# Side-chain replacements in a nanobody against COG1872

The target was COG1872, a protein from a hydrothermal vent metagenome; the sequence used may be a single domain of it. All structures and outcomes here came from computation, and no affinity was measured.

Target sequence: MQREKSSHSDSPTKNYLSPAPDKAGIYLKVILQPGASKEMIVGPYQGSLKVKVNSRPVEGAANKNLVALISKSMHVAKSSIVIKQGKTSRSKVLLIKGITMNEADKYIDAVIAKSNR

Starting nanobody (VHH): QVQLQESGGGTVQPGGSLKLSCSAAPEPGFNILSMGWFRQAPGQEREFVAGIFWDDGETYYADSVKGRFTISRDNAMNAVYLQMNSVKAEDTAVYYCAAVFWSRRGDVITIREYWGQGTQVTVSS

The predicted pose of the binder on its target:
């Protein structure tokens, strides 16, 4: 059941998710930490989802690892993930196709919960 | 604050054509990420019609309008258009423009979604 987008449409912990046009999927705001010893989705940070990747500081490597991690975490193909803004910046806007806001919300919560075991 | 100005609604015969327009008045520091159209018929949920991404111009359509409706944009005017051809009775609805804007300040990205007031389209003979 769809709800009007209003003052109560999102919880504060989900500021990193926004709906994209239907069939296009969702937007995900990410702040990326490359060169980490461990790859993981860390959690909410300043309205974005903080993500650590284990990549060399070479052009494109961090983006590739980010896409692979999100693909695994959200159960979508890598080709369903497009970096719409911030290809050369730590802060990025990803479009994730073929997933709903509710599905994305649940997958991210599950991944964060597993990391805290 | 972003204002969306819709126009072009009205009554059209089955098989006819109608063009909807929507322009955005951007907030300082915000840029368009995407714009599109949704519609709502009485007693129905609001449904997606068509959308366009601002970075590359890629368009998306609901299956029910594919081949009949065309979305287009004017980057200079911050405007999006919906050309409705071969309209059917089932296209009768209130049509809403929607815009998604983004900005960046340092590492912080803000995304905001805005909706128009809606414009009525009635397909009637």

The site spanned target strands bearing Tyr27, Lys29, Ile31, Lys84, Val93 and Leu95, together with loops around Pro21 and Arg90. Numbering runs sequentially along each chain, without an antibody scheme. Each variant was made from, and compared with, the best design so far, called the parent.

1. I109V, in CDR3, was expected to reduce affinity. Ile109 had packed against target Lys29, Ser91, Lys92 and Val93, with a backbone hydrogen bond to Lys29. Valine gave no reliable pose, suggesting that even one methylene mattered here.

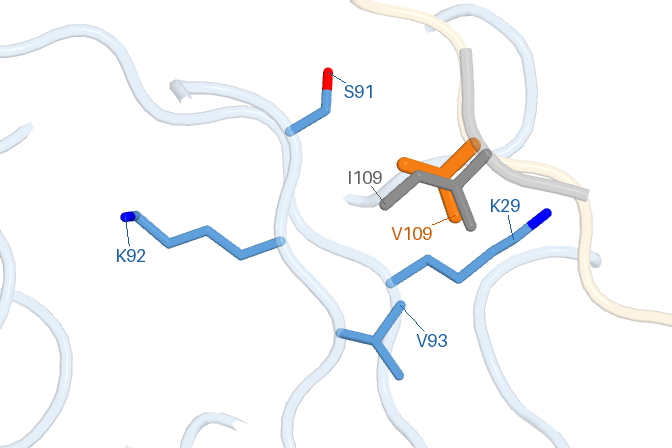
I109V beside target Lys29, Ser91, Lys92 and Val93, with the old side chain gray, the new one orange and the target blue. Only one of the repeated predictions is pictured each time, with dashes for its possible hydrogen bonds; only those that persist from model to model count as bonds in the text.

2. With E58N, in CDR2, predicted affinity rose, and this variant became the parent. Glu58 had only grazed target Lys97, and asparagine made no lasting contact. Binder Ile111 gained packing against target Ser18, while binder Tyr60 lost its hydrogen bond to Lys97. These changes did not clearly explain the gain.

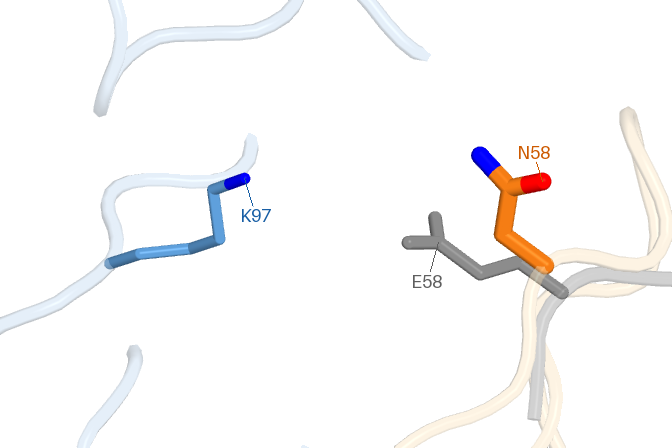
E58N near target Lys97.

3. R104K+I111E, both in CDR3, lowered predicted affinity sharply. Arg104 had hydrogen-bonded to target Ser91, and Ile111 had packed against Ser18, Lys29 and Val93. No dependable pose remained. Shortening the hydrogen-bond donor or putting charge into a packed position could each have been responsible.

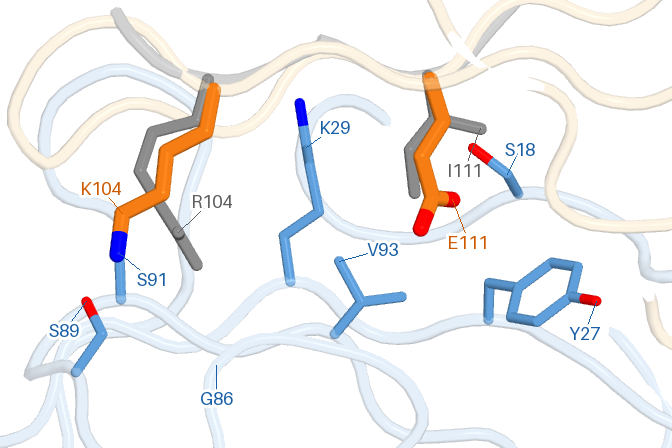
R104K+I111E overlaid on the parent's pose, near target Lys29, Ser89, Ser91 and Val93.

4. D56T, in CDR2, was expected to reduce affinity greatly. Asp56 had formed a salt bridge with target Lys84, which neutral threonine could not replace. Losing that charge pair probably explained why the model no longer placed the nanobody with confidence.

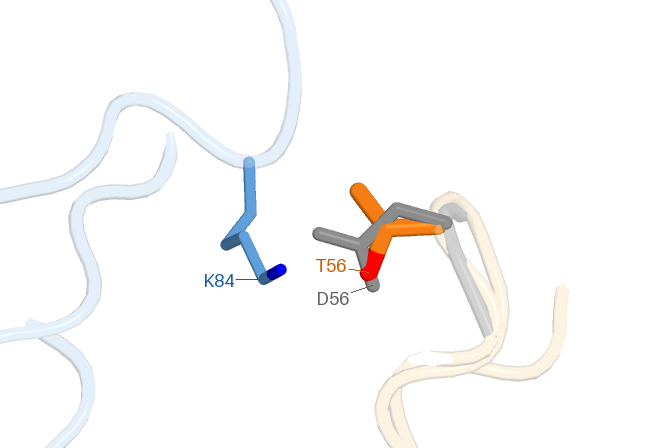
D56T overlaid on the parent's pose, beside target Lys84.

5. Predicted affinity fell steeply with R104K+I111V. No credible pose was left to preserve Arg104's bonds to target Ser91 or Ile111's packing, although valine kept position 111 nonpolar. Because variant 3 also carried R104K, the blame could lie with lysine, the smaller valine or both.

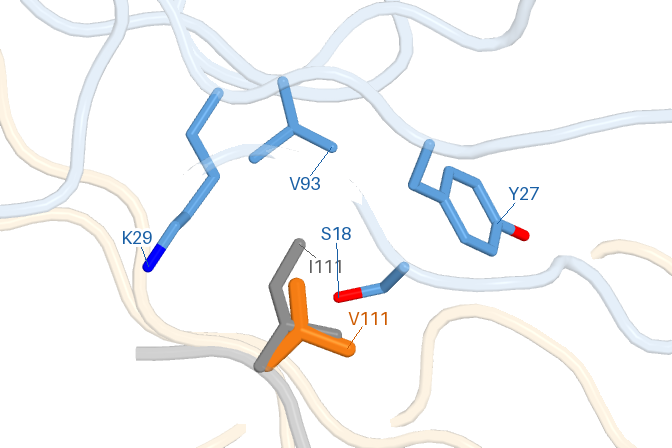
I111V overlaid on the parent's pose, near target Ser18, Tyr27, Lys29 and Val93.

6. E113W, in CDR3, was expected to enhance affinity and was carried forward. Glu113 had merely brushed target Pro19. Tryptophan packed against Pro19, Ala20 and Pro21 and hydrogen-bonded to the Pro19 backbone. Its broad ring and NH group seemed well suited to this nonpolar stretch. Binder Tyr60 also gained packing on Pro21, and binder Asp63 a salt bridge with target Lys23.

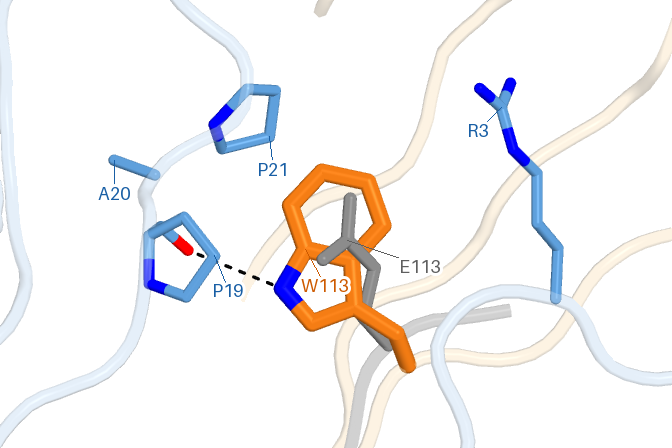
E113W beside target Pro19, Ala20 and Pro21.

7. S34D+F53Y, in CDR1 and CDR2, raised predicted affinity, and both were kept. Ser34 had had only marginal contact with target Pro21 and Tyr27; aspartate packed against the first and hydrogen-bonded to the second, plausibly accepting from its hydroxyl. Tyr53 retained phenylalanine's packing on Lys84 and Leu95, though not on Tyr27. Framework Phe38 reached Pro21, while the salt bridges from binder Asp56 and Asp63 dropped out. Neither replacement could be credited alone.

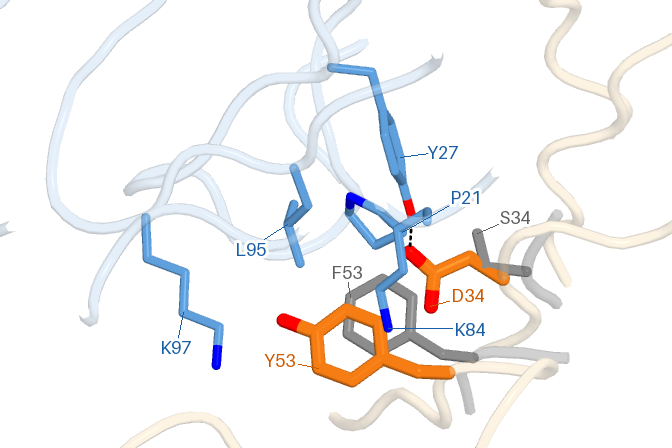
S34D+F53Y among target Pro21, Tyr27, Lys84 and Leu95.

8. Predicted affinity rose with F101L+V108I, both in CDR3, giving a new parent. Position 101 had no persistent target contact before or after, and position 108 only skimmed target Gln46 either way. Binder Val100 lost packing on target Tyr27, and Ile111 on Ser18. The contacts left the improvement unexplained.

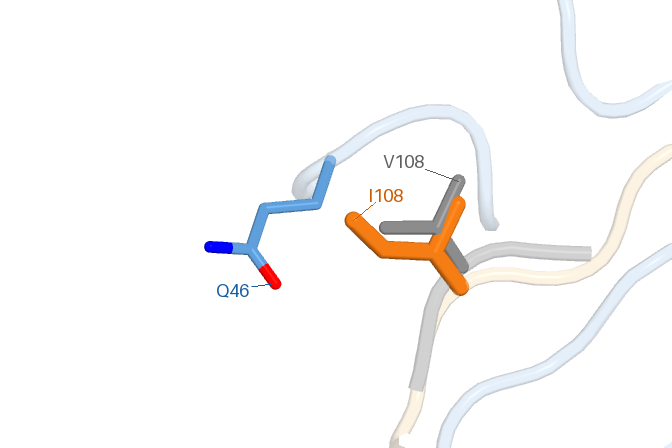
V108I near target Gln46.

9. Y53N+D107V, in CDR2 and CDR3, was expected to reduce affinity substantially. Asn53 kept target Lys84 but lost Leu95. Asp107 had packed against Ile31 and formed a salt bridge with Arg90, whereas valine only grazed Gln46 and Ser48. The pose shifted, and new contacts, including a salt bridge from binder Asp34 to Lys84, apparently did not compensate for the lost ring and charge.

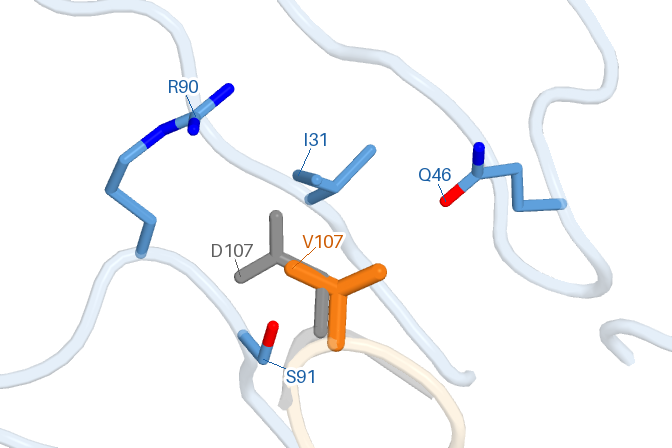
D107V near target Ile31, Gln46, Arg90 and Ser91.

10. L101F+W113E restored two starting residues, and predicted affinity fell markedly. No trustworthy pose emerged. Leu101 had made no stable target contact, so losing Trp113's hold on target Pro19, Ala20 and Pro21 was the likelier cause, though the pair did not isolate it.

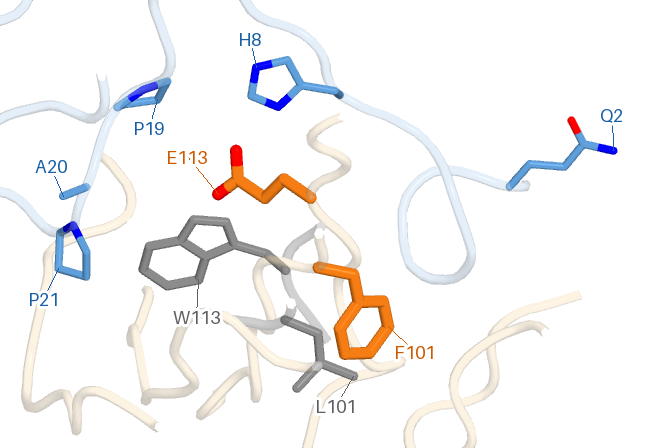
L101F+W113E, with target Pro19, Ala20 and Pro21.

11. I111G brought a large fall in predicted affinity. Ile111 had rested against target Lys29 and Val93, and glycine gave no well-defined pose. Removing the side chain presumably left that surface uncovered and may also have loosened CDR3.

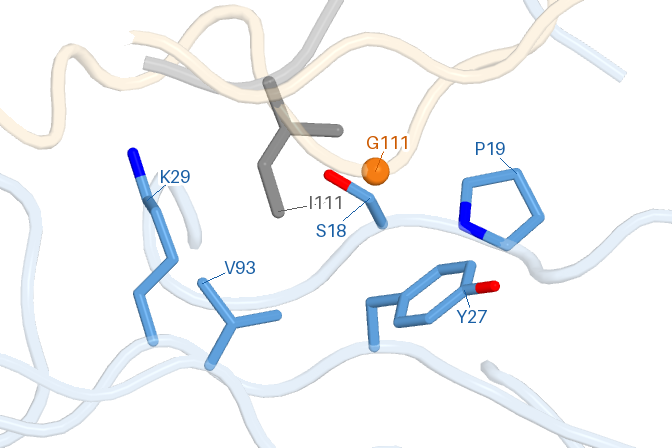
I111G overlaid on the parent's pose, near target Tyr27, Lys29 and Val93.

12. Y53N+I111N was expected to reduce affinity heavily. The nanobody adopted a different pose, in which Asn53 packed against and hydrogen-bonded to target Lys84 but lacked Leu95. Asn111 lay against Pro19 instead of Lys29 and Val93. Small polar amides seemed poor substitutes for nonpolar packing, although their separate effects were unresolved.

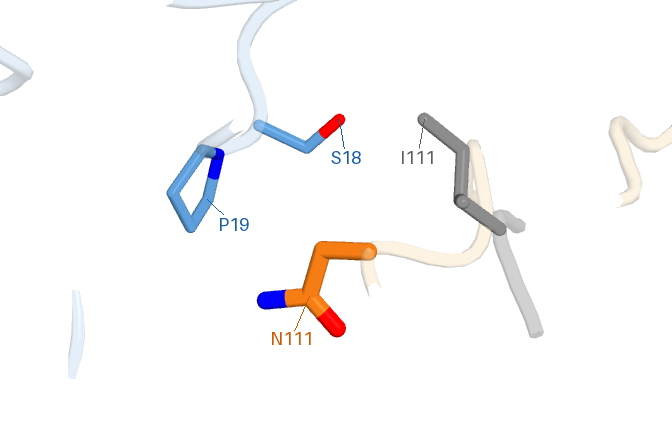
I111N near target Ser18 and Pro19, with the parent overlaid on the variant's pose.

13. With I111E alone, predicted affinity dropped sharply. Isoleucine's packing on target Lys29 and Val93 gave way to an uncertain pose. Glutamate might have seemed a partner for lysine, but the result suggested that this position needed to cover Val93 and the hydrocarbon stem of Lys29.

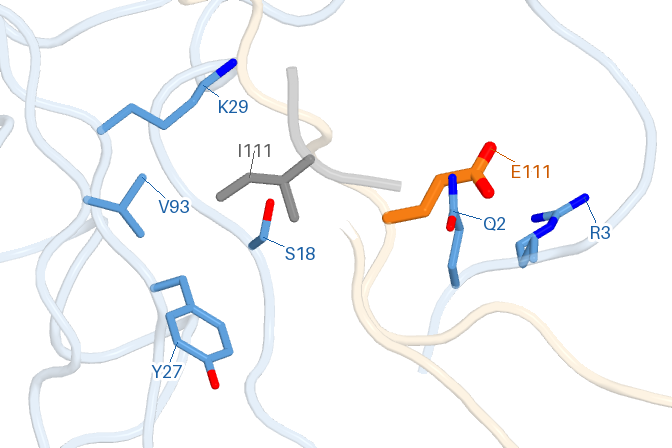
I111E overlaid on the parent's pose, near target Ser18, Tyr27, Lys29 and Val93.

14. L33T+D107T, in CDR1 and CDR3, was expected to reduce affinity considerably. Leu33 had packed against target Tyr27, and Asp107 had engaged Ile31 and Arg90. The two threonines yielded no convincing pose. Less nonpolar surface at one position or the missing charge at the other could have accounted for it.

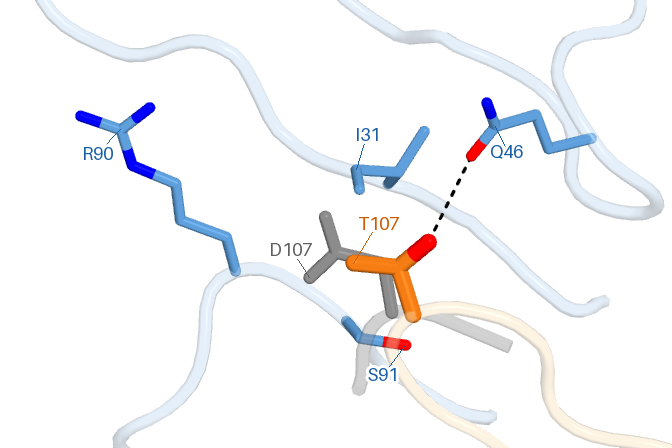
D107T near target Ile31, Gln46, Arg90 and Ser91.

15. Predicted affinity fell steeply with D55E, in CDR2. Asp55 had both packed against target Lys84 and formed a salt bridge with it. Glutamate made only glancing contact with Ile83, Lys84 and Lys87. The charge was unchanged, so the extra methylene probably carried the carboxylate out of position.

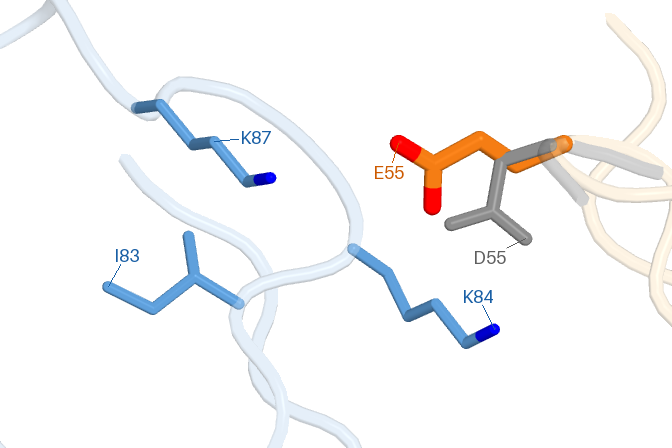
D55E near target Ile83, Lys84 and Lys87.

16. D34S+Y53L was expected to reduce affinity. Ser34 kept aspartate's contacts with target Pro21 and Tyr27, but Leu53 only brushed Lys84, Leu95 and nearby residues. Binder Phe38 lost Pro21, Tyr60 traded target Asp22 for Lys23 and Ala24, and Asp63 regained its salt bridge with Lys23. The missing aromatic ring was a plausible cause, though it was not tested alone.

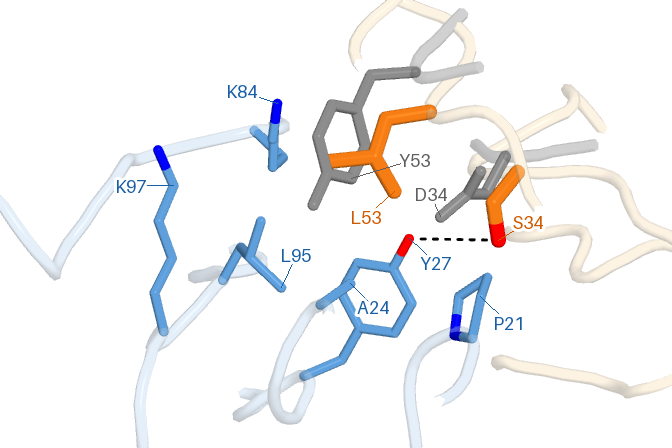
D34S+Y53L among target Pro21, Ala24, Tyr27, Lys84 and Leu95.

17. L33E lowered predicted affinity greatly. Leu33 had lain against target Tyr27, and with glutamate the model found no reliable pose. A carboxylate was probably a poor replacement for hydrocarbon against that ring.

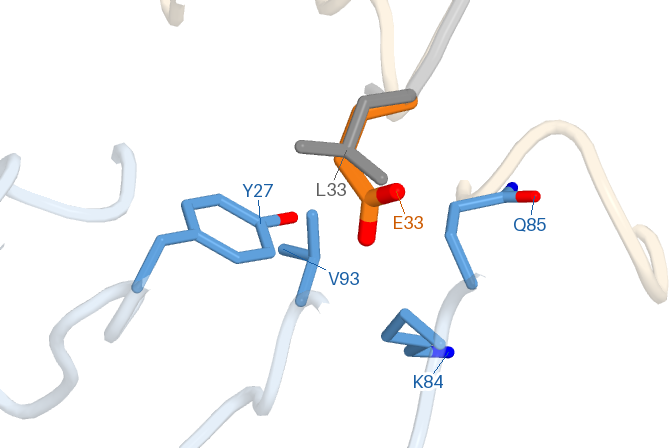
L33E overlaid on the parent's pose, near target Tyr27, Lys84, Gln85 and Val93.

The best design overall was variant 8, which carried S34D+F53Y+E58N+F101L+V108I+E113W. Its predicted affinity was far above that of the starting nanobody, and its interface was modelled with confidence.

Final sequence: QVQLQESGGGTVQPGGSLKLSCSAAPEPGFNILDMGWFRQAPGQEREFVAGIYWDDGNTYYADSVKGRFTISRDNAMNAVYLQMNSVKAEDTAVYYCAAVLWSRRGDIITIRWYWGQGTQVTVSS

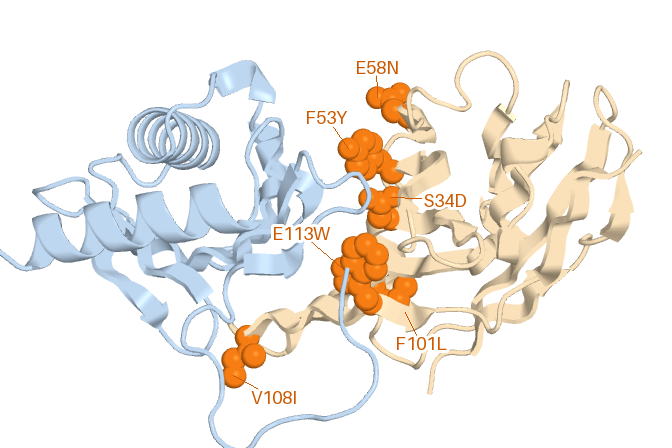
The final complex, with the target pale blue, the nanobody pale orange and side chains that differ from the start as orange spheres.

On this target, the predictions favored nonpolar packing flanked by well-placed acidic groups. At the center, binder Ile109 and Ile111 covered target Lys29 and Val93, and Leu33 met Tyr27. Trp113 covered target Pro19 to Pro21, with binder Phe38, Phe48, Tyr60 and Val100 also gathered around Pro21. An aromatic ring at binder position 53 appeared to suit target Lys84 and Leu95.

Among charged contacts, the predictions favored aspartate at binder positions 55 and 56, both paired with target Lys84 in the final model. They also supported keeping Asp107 opposite target Arg90, Arg104 near target Ser89 and Ser91, and a hydrogen-bonding residue at binder position 34 facing Tyr27, although these positions changed only alongside others. The changes to avoid, by the same predictions, were shrinking the two isoleucines, putting charge at position 33 or 111, lengthening Asp55 and neutralizing Asp56.